# A nanobody against a bacterial protein repair enzyme

Let's begin with a glutamate near the end of a helix, its charged side chain lying beside a patch of isoleucines and alanines. It belongs to our target, a bacterial protein-L-isoaspartate O-methyltransferase. Every structure and binding effect here was computed, and none was measured.

The target: MVDIQLKARGISDEKLIAIMAIIPRHLFISGKKPSESYGDYPLSIGCRQTISQPYMVAVMTELLRLTGREKVLEVGTGSGYQTAVLAELAQEVYTVERIPQLLKRSKKLLTELGYPNIYFRSGDGSRGWPEAAPFDSILVTAAASSIPPELKEQLADNGILVIPVGSSSNYQQLTVLRRSGNHFTVESGLGCRFVPLVRE

The starting nanobody: QVKLEESGGGLVQAGGSLRLSCAASGRTFSFRITGWFRQTPGKERELVAAIGRFNGITHYADSVKGRFTISRDNAKSTVYLQMNSLKPEDTAVYYCAAIEFGSNDMYWGPGTQVTVSS

The predicted pose of the binder on its target:
Amino acid sequence: MVDIQLKARGISDEKLIAIMAIIPRHLFISGKKPSESYGDYPLSIGCRQTISQPYMVAVMTELLRLTGREKVLEVGTGSGYQTAVLAELAQEVYTVERIPQLLKRSKKLLTELGYPNIYFRSGDGSRGWPEAAPFDSILVTAAASSIPPELKEQLADNGILVIPVGSSSNYQQLTVLRRSGNHFTVESGLGCRFVPLVRE
Amino acid sequence: QVKLEESGGGLVQAGGSLRLSCAASGRTFSFRITGWFRQTPGKERELVAAIGRFNGITHYADSVKGRFTISRDNAKSTVYLQMNSLKPEDTAVYYCAAIEFGSNDMYWGPGTQVTVSS
């Protein structure tokens, strides 16, 4: 991923550009396998064909407004690229992947790259990680029809949750949920396309 | 207070070489990433090279790849940019920057001018 491409698409955070530049992205992209829950099959719908994966990683990361002190939950480890970016910017990253074989590969790669602050779990990430809750930030890299209630419950006060929301037959939008006490505010934003979040 | 100070800039003929240094002083934490940016008049600042704390992973802008080398001397808290085969388009103010582990603060040096004459 070239820093010029991020800047051309409006990403101007020099810190984020530097972090994403030093992560050896080709190791994550070439080693990523489509899981059965993610399918081989990103749909092109209507006037939006694709959103660059590096661009989407940058956008989702910026929305979390990480300061370096956060305990982060990532739902959908995937290739581990987003996980690596989070690990550079947060205190701890707890990541959940439904497909055990995919998690085994991403865990091996991230451990070999020297990220000491990542905790891995195989399982249904839509139910969060109650034993480590609450989380200051939650990032979901799979689309849901609505925000899972367990994730809202596990979000810390003043926390930020970022999740693609939409159905398989409609456009999806990145959704930002913020917690203040027992109140939540929800904002919808950029259109996107992610594989479905599978709830078991 | 963390301070970054660049040195080694100056005037050089095309095809020549320079080595920039970036020394960190003051209260220092482990830096996660150290890098060099450059800015030409009328253009936005661009990343030239970066080196990560973990595994020594490096990155170079396409325009300098093969000609520039970033390296680190941890004992001296110093990062270097060796710039070889310099071209007039490498003329810029070069800034050292660092990202601190444990917070997301980014620190910048004051910049050093590099001028490559044809």
């Amino acid at each position: 991923m070239v820093d010029i491409q991020l800047k051309a698409r409006g990403i101007s955070d020099e810190k984020l550009i530097a972090i994403m530049a030093i992560i050896p992205r080709h190791l994550f992209i070439s080693g990523k396998k489509p899981s059965e829950s993610y399918g081989d099959y990103p749909l092109s719908i209507g006037c939006r064909q694709t959103i660059s994966q590096p661009y989407m990683v940058a956008v989702m990361t910026e929305l979390l407004r990480l300061t370096g002190r956060e305990k982060v939950l990532e739902v959908g480890t995937g290739s581990g690229y987003q996980t690596a970016v989070l690990a550079e910017l947060a205190q701890e990253v707890y990541t959940v992947e439904r497909i055990p074989q995919l998690l085994k590969r991403s865990k091996k790669l991230l451990t070999e790259l020297g990220y000491p602050n990542i905790y891995f779990r195989s399982g249904d990430g839509s139910r969060g990680w109650p034993e480590a809750a609450p989380f200051d930030s939650i990032l979901v890299t799979a689309a849901a029809s609505s925000i899972p209630p367990e994730l809202k419950e596990q979000l810390a006060d003043n926390g930020i949750l970022v999740i693609p929301v939409g159905s398989s037959s409609n456009y999806q939008q990145l959704t930002v949920l913020r917690r203040s006490g027992n109140h939540f505010t929800v904002e919808s934003g950029l259109g996107c396309r992610f594989v479905p979040l599978v709830r078991e | 207070q963390v301070k970054l100070e660049e040195s080694g800039g100056g005037l050089v003929q095309a095809g020549g070489s320079l080595r920039l240094s970036c020394a960190a002083s003051g209260r220092t934490f482990s830096f996660r990433i150290t890098g060099w940016f450059r800015q030409t008049p009328g253009k936005e600042r661009e990343l030239v090279a970066a080196i990560g704390r973990f595994n020594g992973i490096t990155h170079y802008a396409d325009s300098v790849k093969g000609r520039f080398t970033i390296s680190r001397d941890n004992a001296k808290s110093t990062v270097y940019l060796q710039m070889n085969s310099l071209k007039p388009e490498d003329t810029a103010v070069y800034y050292c920057a660092a990202i601190e582990f444990g917070s997301n603060d980014m620190y910048w040096g004051p910049g050093t001018q590099v001028t490559v004459s044809s």

Numbering runs sequentially along each chain, without an antibody scheme. In each round, a script made two substitutions in the parent, the best design up to that point.

## 1. R32K and N55T

In CDR1, R32 formed a salt bridge with that glutamate, target E88, and hydrogen-bonded to its backbone. In CDR2, N55 grazed target L113. Swapped into the parent, R32K and N55T boosted predicted binding, and both were kept.

K32 retained only the hydrogen bond, while T55 still grazed L113. The salt bridge seemed dispensable, but the contacts did not explain the gain.

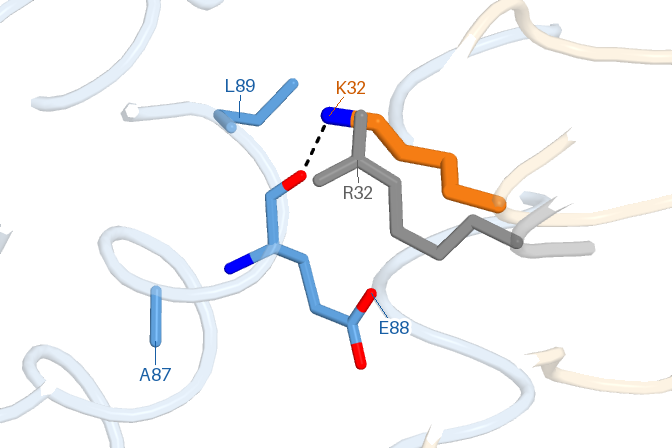
R32K near target A87, E88 and L89, with the old side chain gray, the new one orange and the target blue. Only one of the repeated predictions is pictured each time, with dashes for its possible hydrogen bonds; only those that persist from model to model count as bonds in the text.

## 2. S103K and N104W

In CDR3, S103 brushed target T67, while N104 hydrogen-bonded with target K15, L66, T67 and L89. With S103K and N104W installed, the design was predicted to be a far inferior binder, and the parent stayed.

No reliable pose emerged. Tryptophan probably could not replace a small amide fitted against the target's backbone, though the lysine may have contributed.

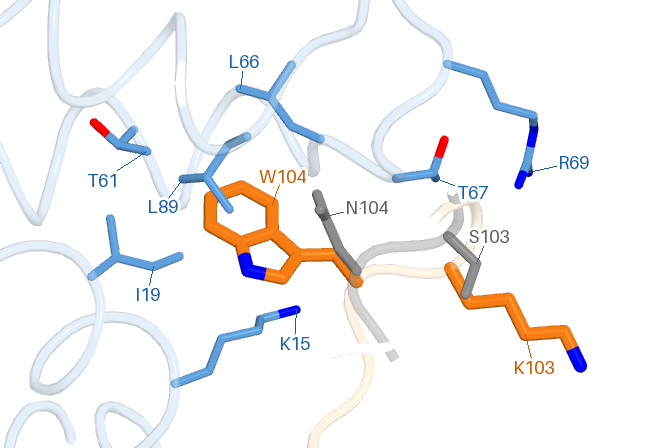
N104W and S103K laid onto the earlier pose, near target K15, L66, T67 and L89.

## 3. I57L and F101K

I57 in CDR2 rested against target I22 and P24; F101 in CDR3 had no lasting partner. Scoring I57L and F101K suggested better binding, making this the new parent.

L57 kept both contacts, and K101 remained free. Binder H59 gained a hydrogen bond to the backbone of target A21, while binder I33 left target A18. Leucine may have settled CDR2 better, but neither substitution was tested alone.

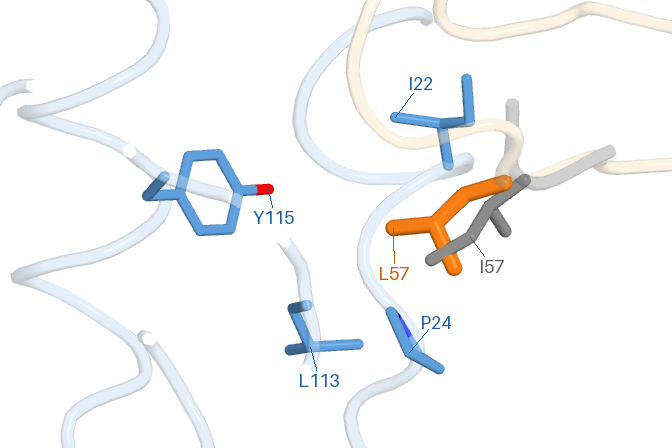
I57L beside target I22, P24, L113 and Y115.

## 4. H59V and I99Y

Besides that hydrogen bond, H59 in CDR2 lay against target A21 and I22. I99 in CDR3 covered target K15 and I19. Swapped in, H59V and I99Y severely impaired predicted binding and were dropped.

The model found no convincing placement. Valine lacks histidine's ring and polar atoms, and tyrosine may have crowded I99's space; either could have been responsible.

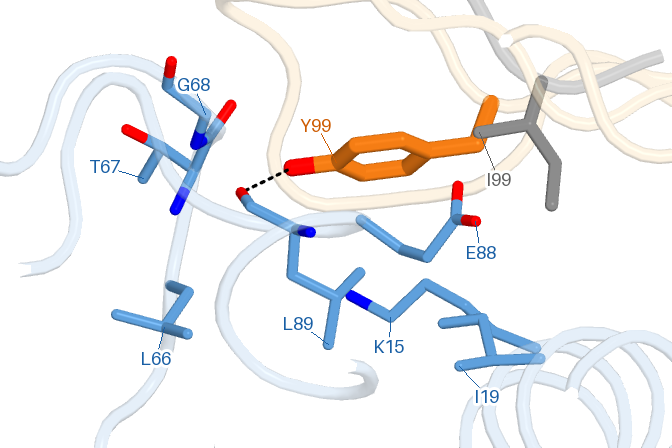
I99Y among target K15, I19, E88 and L89.

## 5. H59D and G102S

H59 again started against target A21 and I22, while G102 in CDR3 skimmed the target loop from T67 to R69. With H59D and G102S installed, the design was expected to bind far worse, so we kept the parent.

D59 held only A21, without the hydrogen bond, and the backbone of S102 bonded to R69. A short, charged side chain probably covered this nonpolar patch poorly, though serine could share the blame.

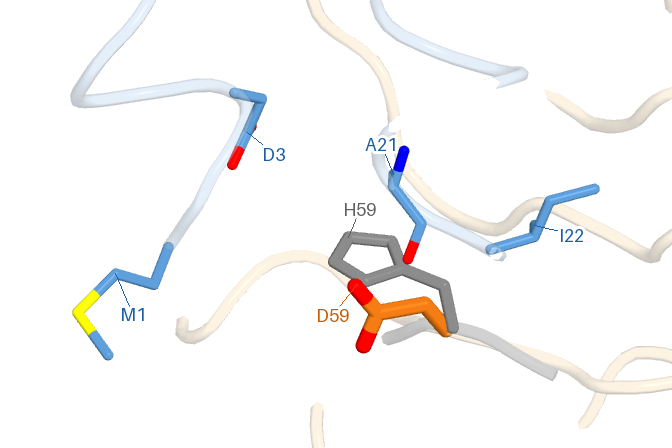
H59D near target M1, D3, A21 and I22.

## 6. A50P and I99Y

A50 in CDR2 just reached target I22, and I99 lay across target K15 and I19. Scoring A50P and I99Y suggested poorer binding, and neither was kept.

The nanobody moved. P50 met target A18 and I22, and Y99 traded I19 for a hydrogen bond to the backbone of target E88. Binder R53 gained bonds, but binder K32 lost its own and I33 left I19 and I22. The new polar contacts apparently did not repay the lost hydrophobic ones.

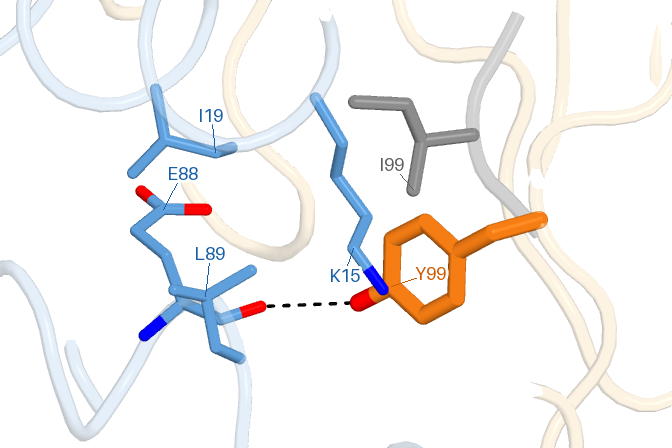
I99Y beside target K15, I19, E88 and L89.

## 7. I33F and M106K

I33 in CDR1 sat against target I19 and I22; M106 in CDR3 spanned target E14 and K15. Swapped in, I33F and M106K sharply weakened predicted binding, leaving the parent in place.

F33 exchanged I22 for target A18, K106 touched only K15, and binder K32 lost its hydrogen bond. The ring may have been too bulky, and the lysine found no salt bridge with E14.

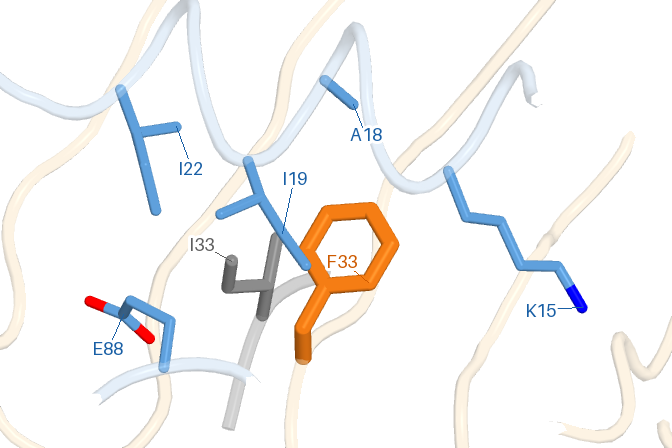
I33F near target K15, A18, I19, I22 and E88.

## 8. I33V and L57V

I33 and L57 flanked target I22, also touching target I19 and P24, respectively. With I33V and L57V installed, the design was predicted to be a roughly equivalent binder, and the parent stood.

The valines preserved these contacts, and V33 added target A18. Smaller hydrophobic residues seemed adequate, even though binder H59 lost its hydrogen bond.

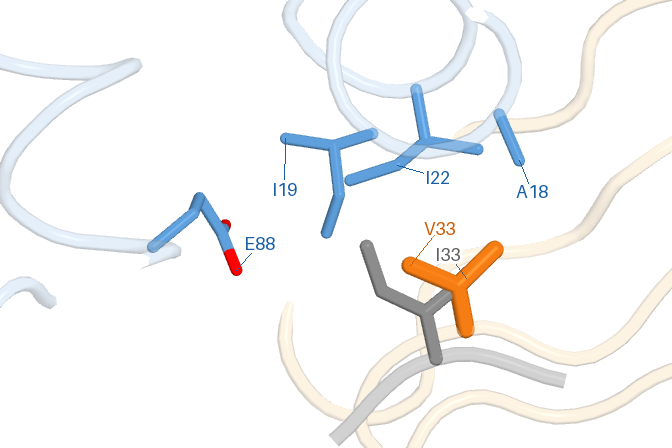
I33V beside target A18, I19, I22 and E88.

## 9. G102S and M106N

G102 lay lightly along target T67 to R69, and M106 against target E14 and K15. Scoring G102S and M106N suggested much poorer binding, and both were discarded.

The nanobody shifted, leaving S102 without a partner and N106 with only K15. Binder H59 and N104 lost hydrogen bonds. Methionine's long, flexible chain may have helped seat CDR3, although G102S had now appeared in two large predicted losses.

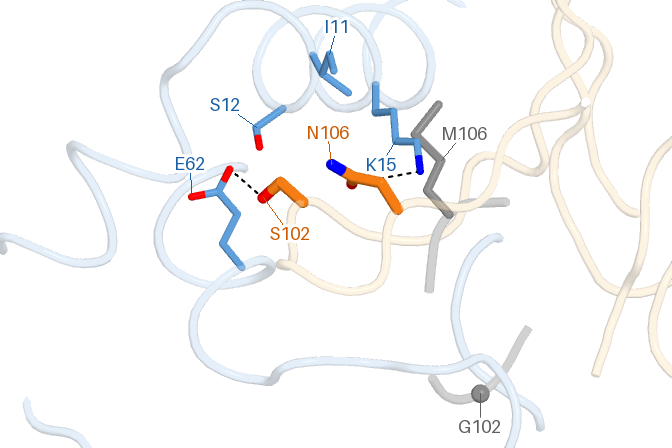
M106N and G102S, with the old binder laid onto the new pose, near target I11, S12, K15 and E62.

## 10. I33V and L57F

I33 again began against target I19 and I22, and L57 against target I22 and P24. Swapped in, I33V and L57F left predicted binding essentially unaltered, so the parent remained.

F57 extended to target I23 and H26, V33 added target A18, and binder H59 lost its hydrogen bond. Taken with round 8, this suggested that position 57 accepted hydrophobic residues of quite different sizes.

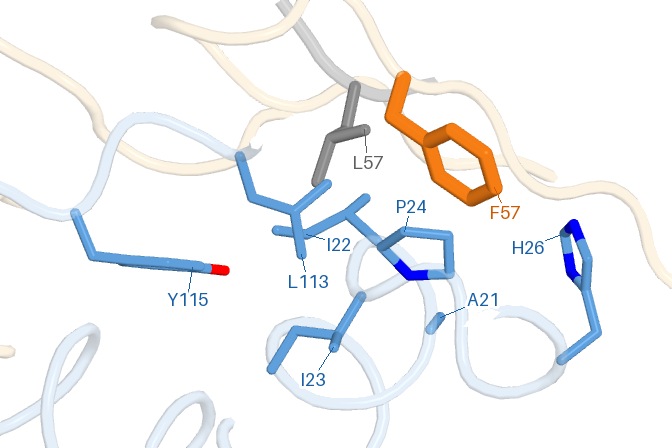
L57F near target I22, I23, P24 and H26.

## 11. G52D and M106Y

G52 in CDR2 grazed target I22, while M106 bridged target E14 and K15. With G52D and M106Y installed, the design was modelled as a far inferior binder and was set aside.

Y106 kept both contacts. D52 pressed against I22 and brought its negative charge close to target E88. Repulsion was a plausible cause, though tyrosine could not be cleared.

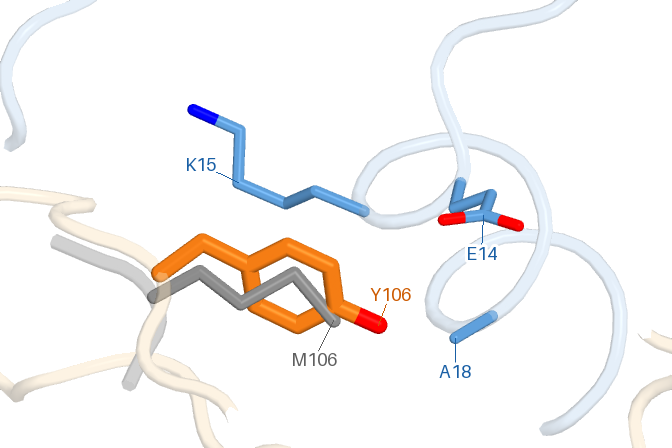
M106Y beside target E14, K15 and A18.

## 12. I51F and T55Y

In CDR2, I51 brushed target I22 and T55 leaned on target Y115. Scoring I51F and T55Y suggested about unchanged binding, and the parent stayed.

F51 remained marginal, Y55 found no consistent partner, and binder H59 and N104 each lost a hydrogen bond. Both substituted positions seemed peripheral enough to tolerate rings.

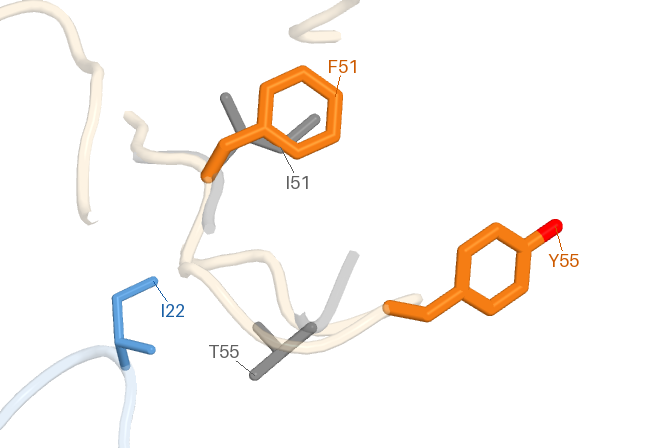
T55Y and I51F near target I22, with the old binder laid onto the new pose.

## 13. G52L and N104A

G52 sat just within reach of target I22, and N104 bonded with target K15, L66, T67 and L89. Swapped in, G52L and N104A greatly impaired predicted binding and were dropped.

No dependable pose resulted. Alanine cannot make the amide's hydrogen bonds, and leucine may not have fitted where glycine did; the two effects could not be separated.

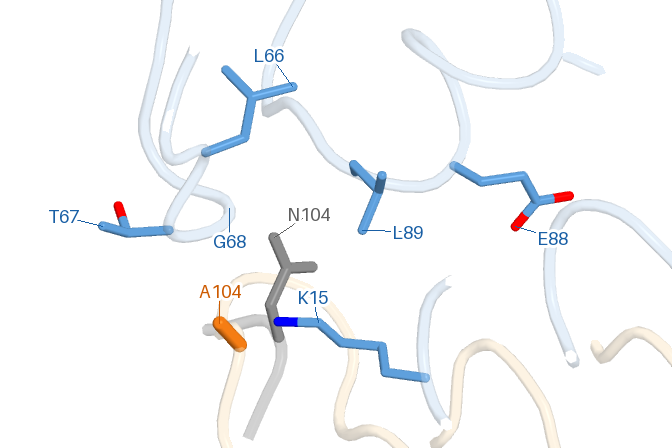
N104A laid onto the earlier pose, near target K15, L66, T67 and L89.

## 14. K32R and G102E

K32 lay against target E88 and bonded to its backbone; G102 skimmed target T67 to R69. With K32R and G102E installed, the design was expected to bind about equally well and did not replace the parent.

R32 added a hydrogen bond to target G68, and E102 formed a salt bridge with R69, while binder R45 lost its bond to target K7. Exposed polar contacts compete with water, which may explain the lack of gain.

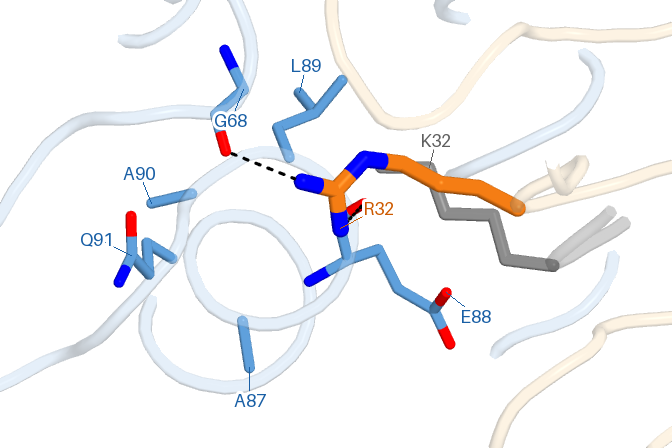
K32R near target G68, E88 and L89.

## 15. I51L and F54L

In CDR2, I51 only grazed target I22, and F54 had no persistent contact. Scoring I51L and F54L suggested better binding, and both were kept.

L51 stayed marginal, but L54 nestled against target E88, Y115 and P116. Binder L47 reached target I17, and the backbones of binder G102 and S103 bonded to target R69 and T67. Leucine at 54 probably fitted where the ring had not, though its effect was not isolated.

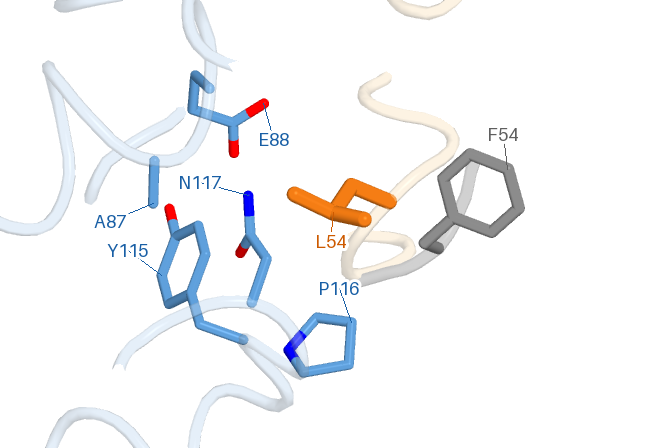
F54L beside target E88, Y115 and P116.

## What this target wants

Round 15 gave the best design, carrying R32K, I51L, F54L, N55T, I57L and F101K. It was predicted to bind far better than the start, with a confidently modelled interface.

The final sequence: QVKLEESGGGLVQAGGSLRLSCAASGRTFSFKITGWFRQTPGKERELVAALGRLTGLTHYADSVKGRFTISRDNAKSTVYLQMNSLKPEDTAVYYCAAIEKGSNDMYWGPGTQVTVSS

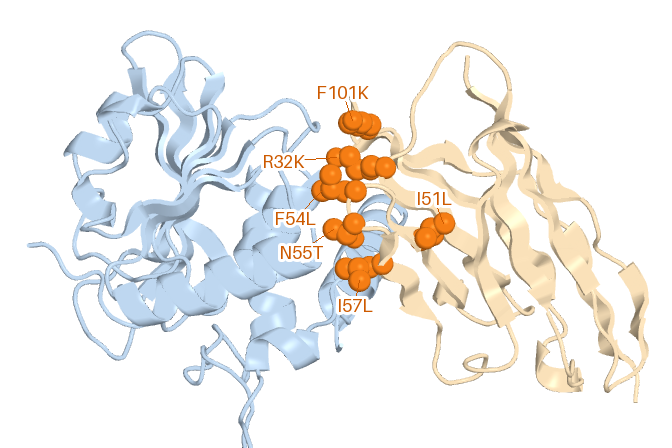
The final complex, target pale blue and nanobody pale orange, with side chains that differ from the start as orange spheres.

The predictions favored modest aliphatic side chains at binder positions 33 and 99 over target I19, histidine at 59 against target A21 and I22, and a hydrophobic residue at 57 beside target P24. Leucine at 54 suited target Y115 and P116, while lysine or arginine at 32 reached the backbone of target E88.

They also favored keeping N104 against the target's backbone and M106 across target E14 and K15. Framework residues F37, R45 and W108 surrounded E14 but were never varied.

Since substitutions came in pairs, the warnings are tentative. The predictions disfavored rings at 33 and 99, serine at 102, and replacing G52, H59, N104 or M106, including with an acid at 52 near target E88. Overall, a close fit appeared to matter more than added salt bridges.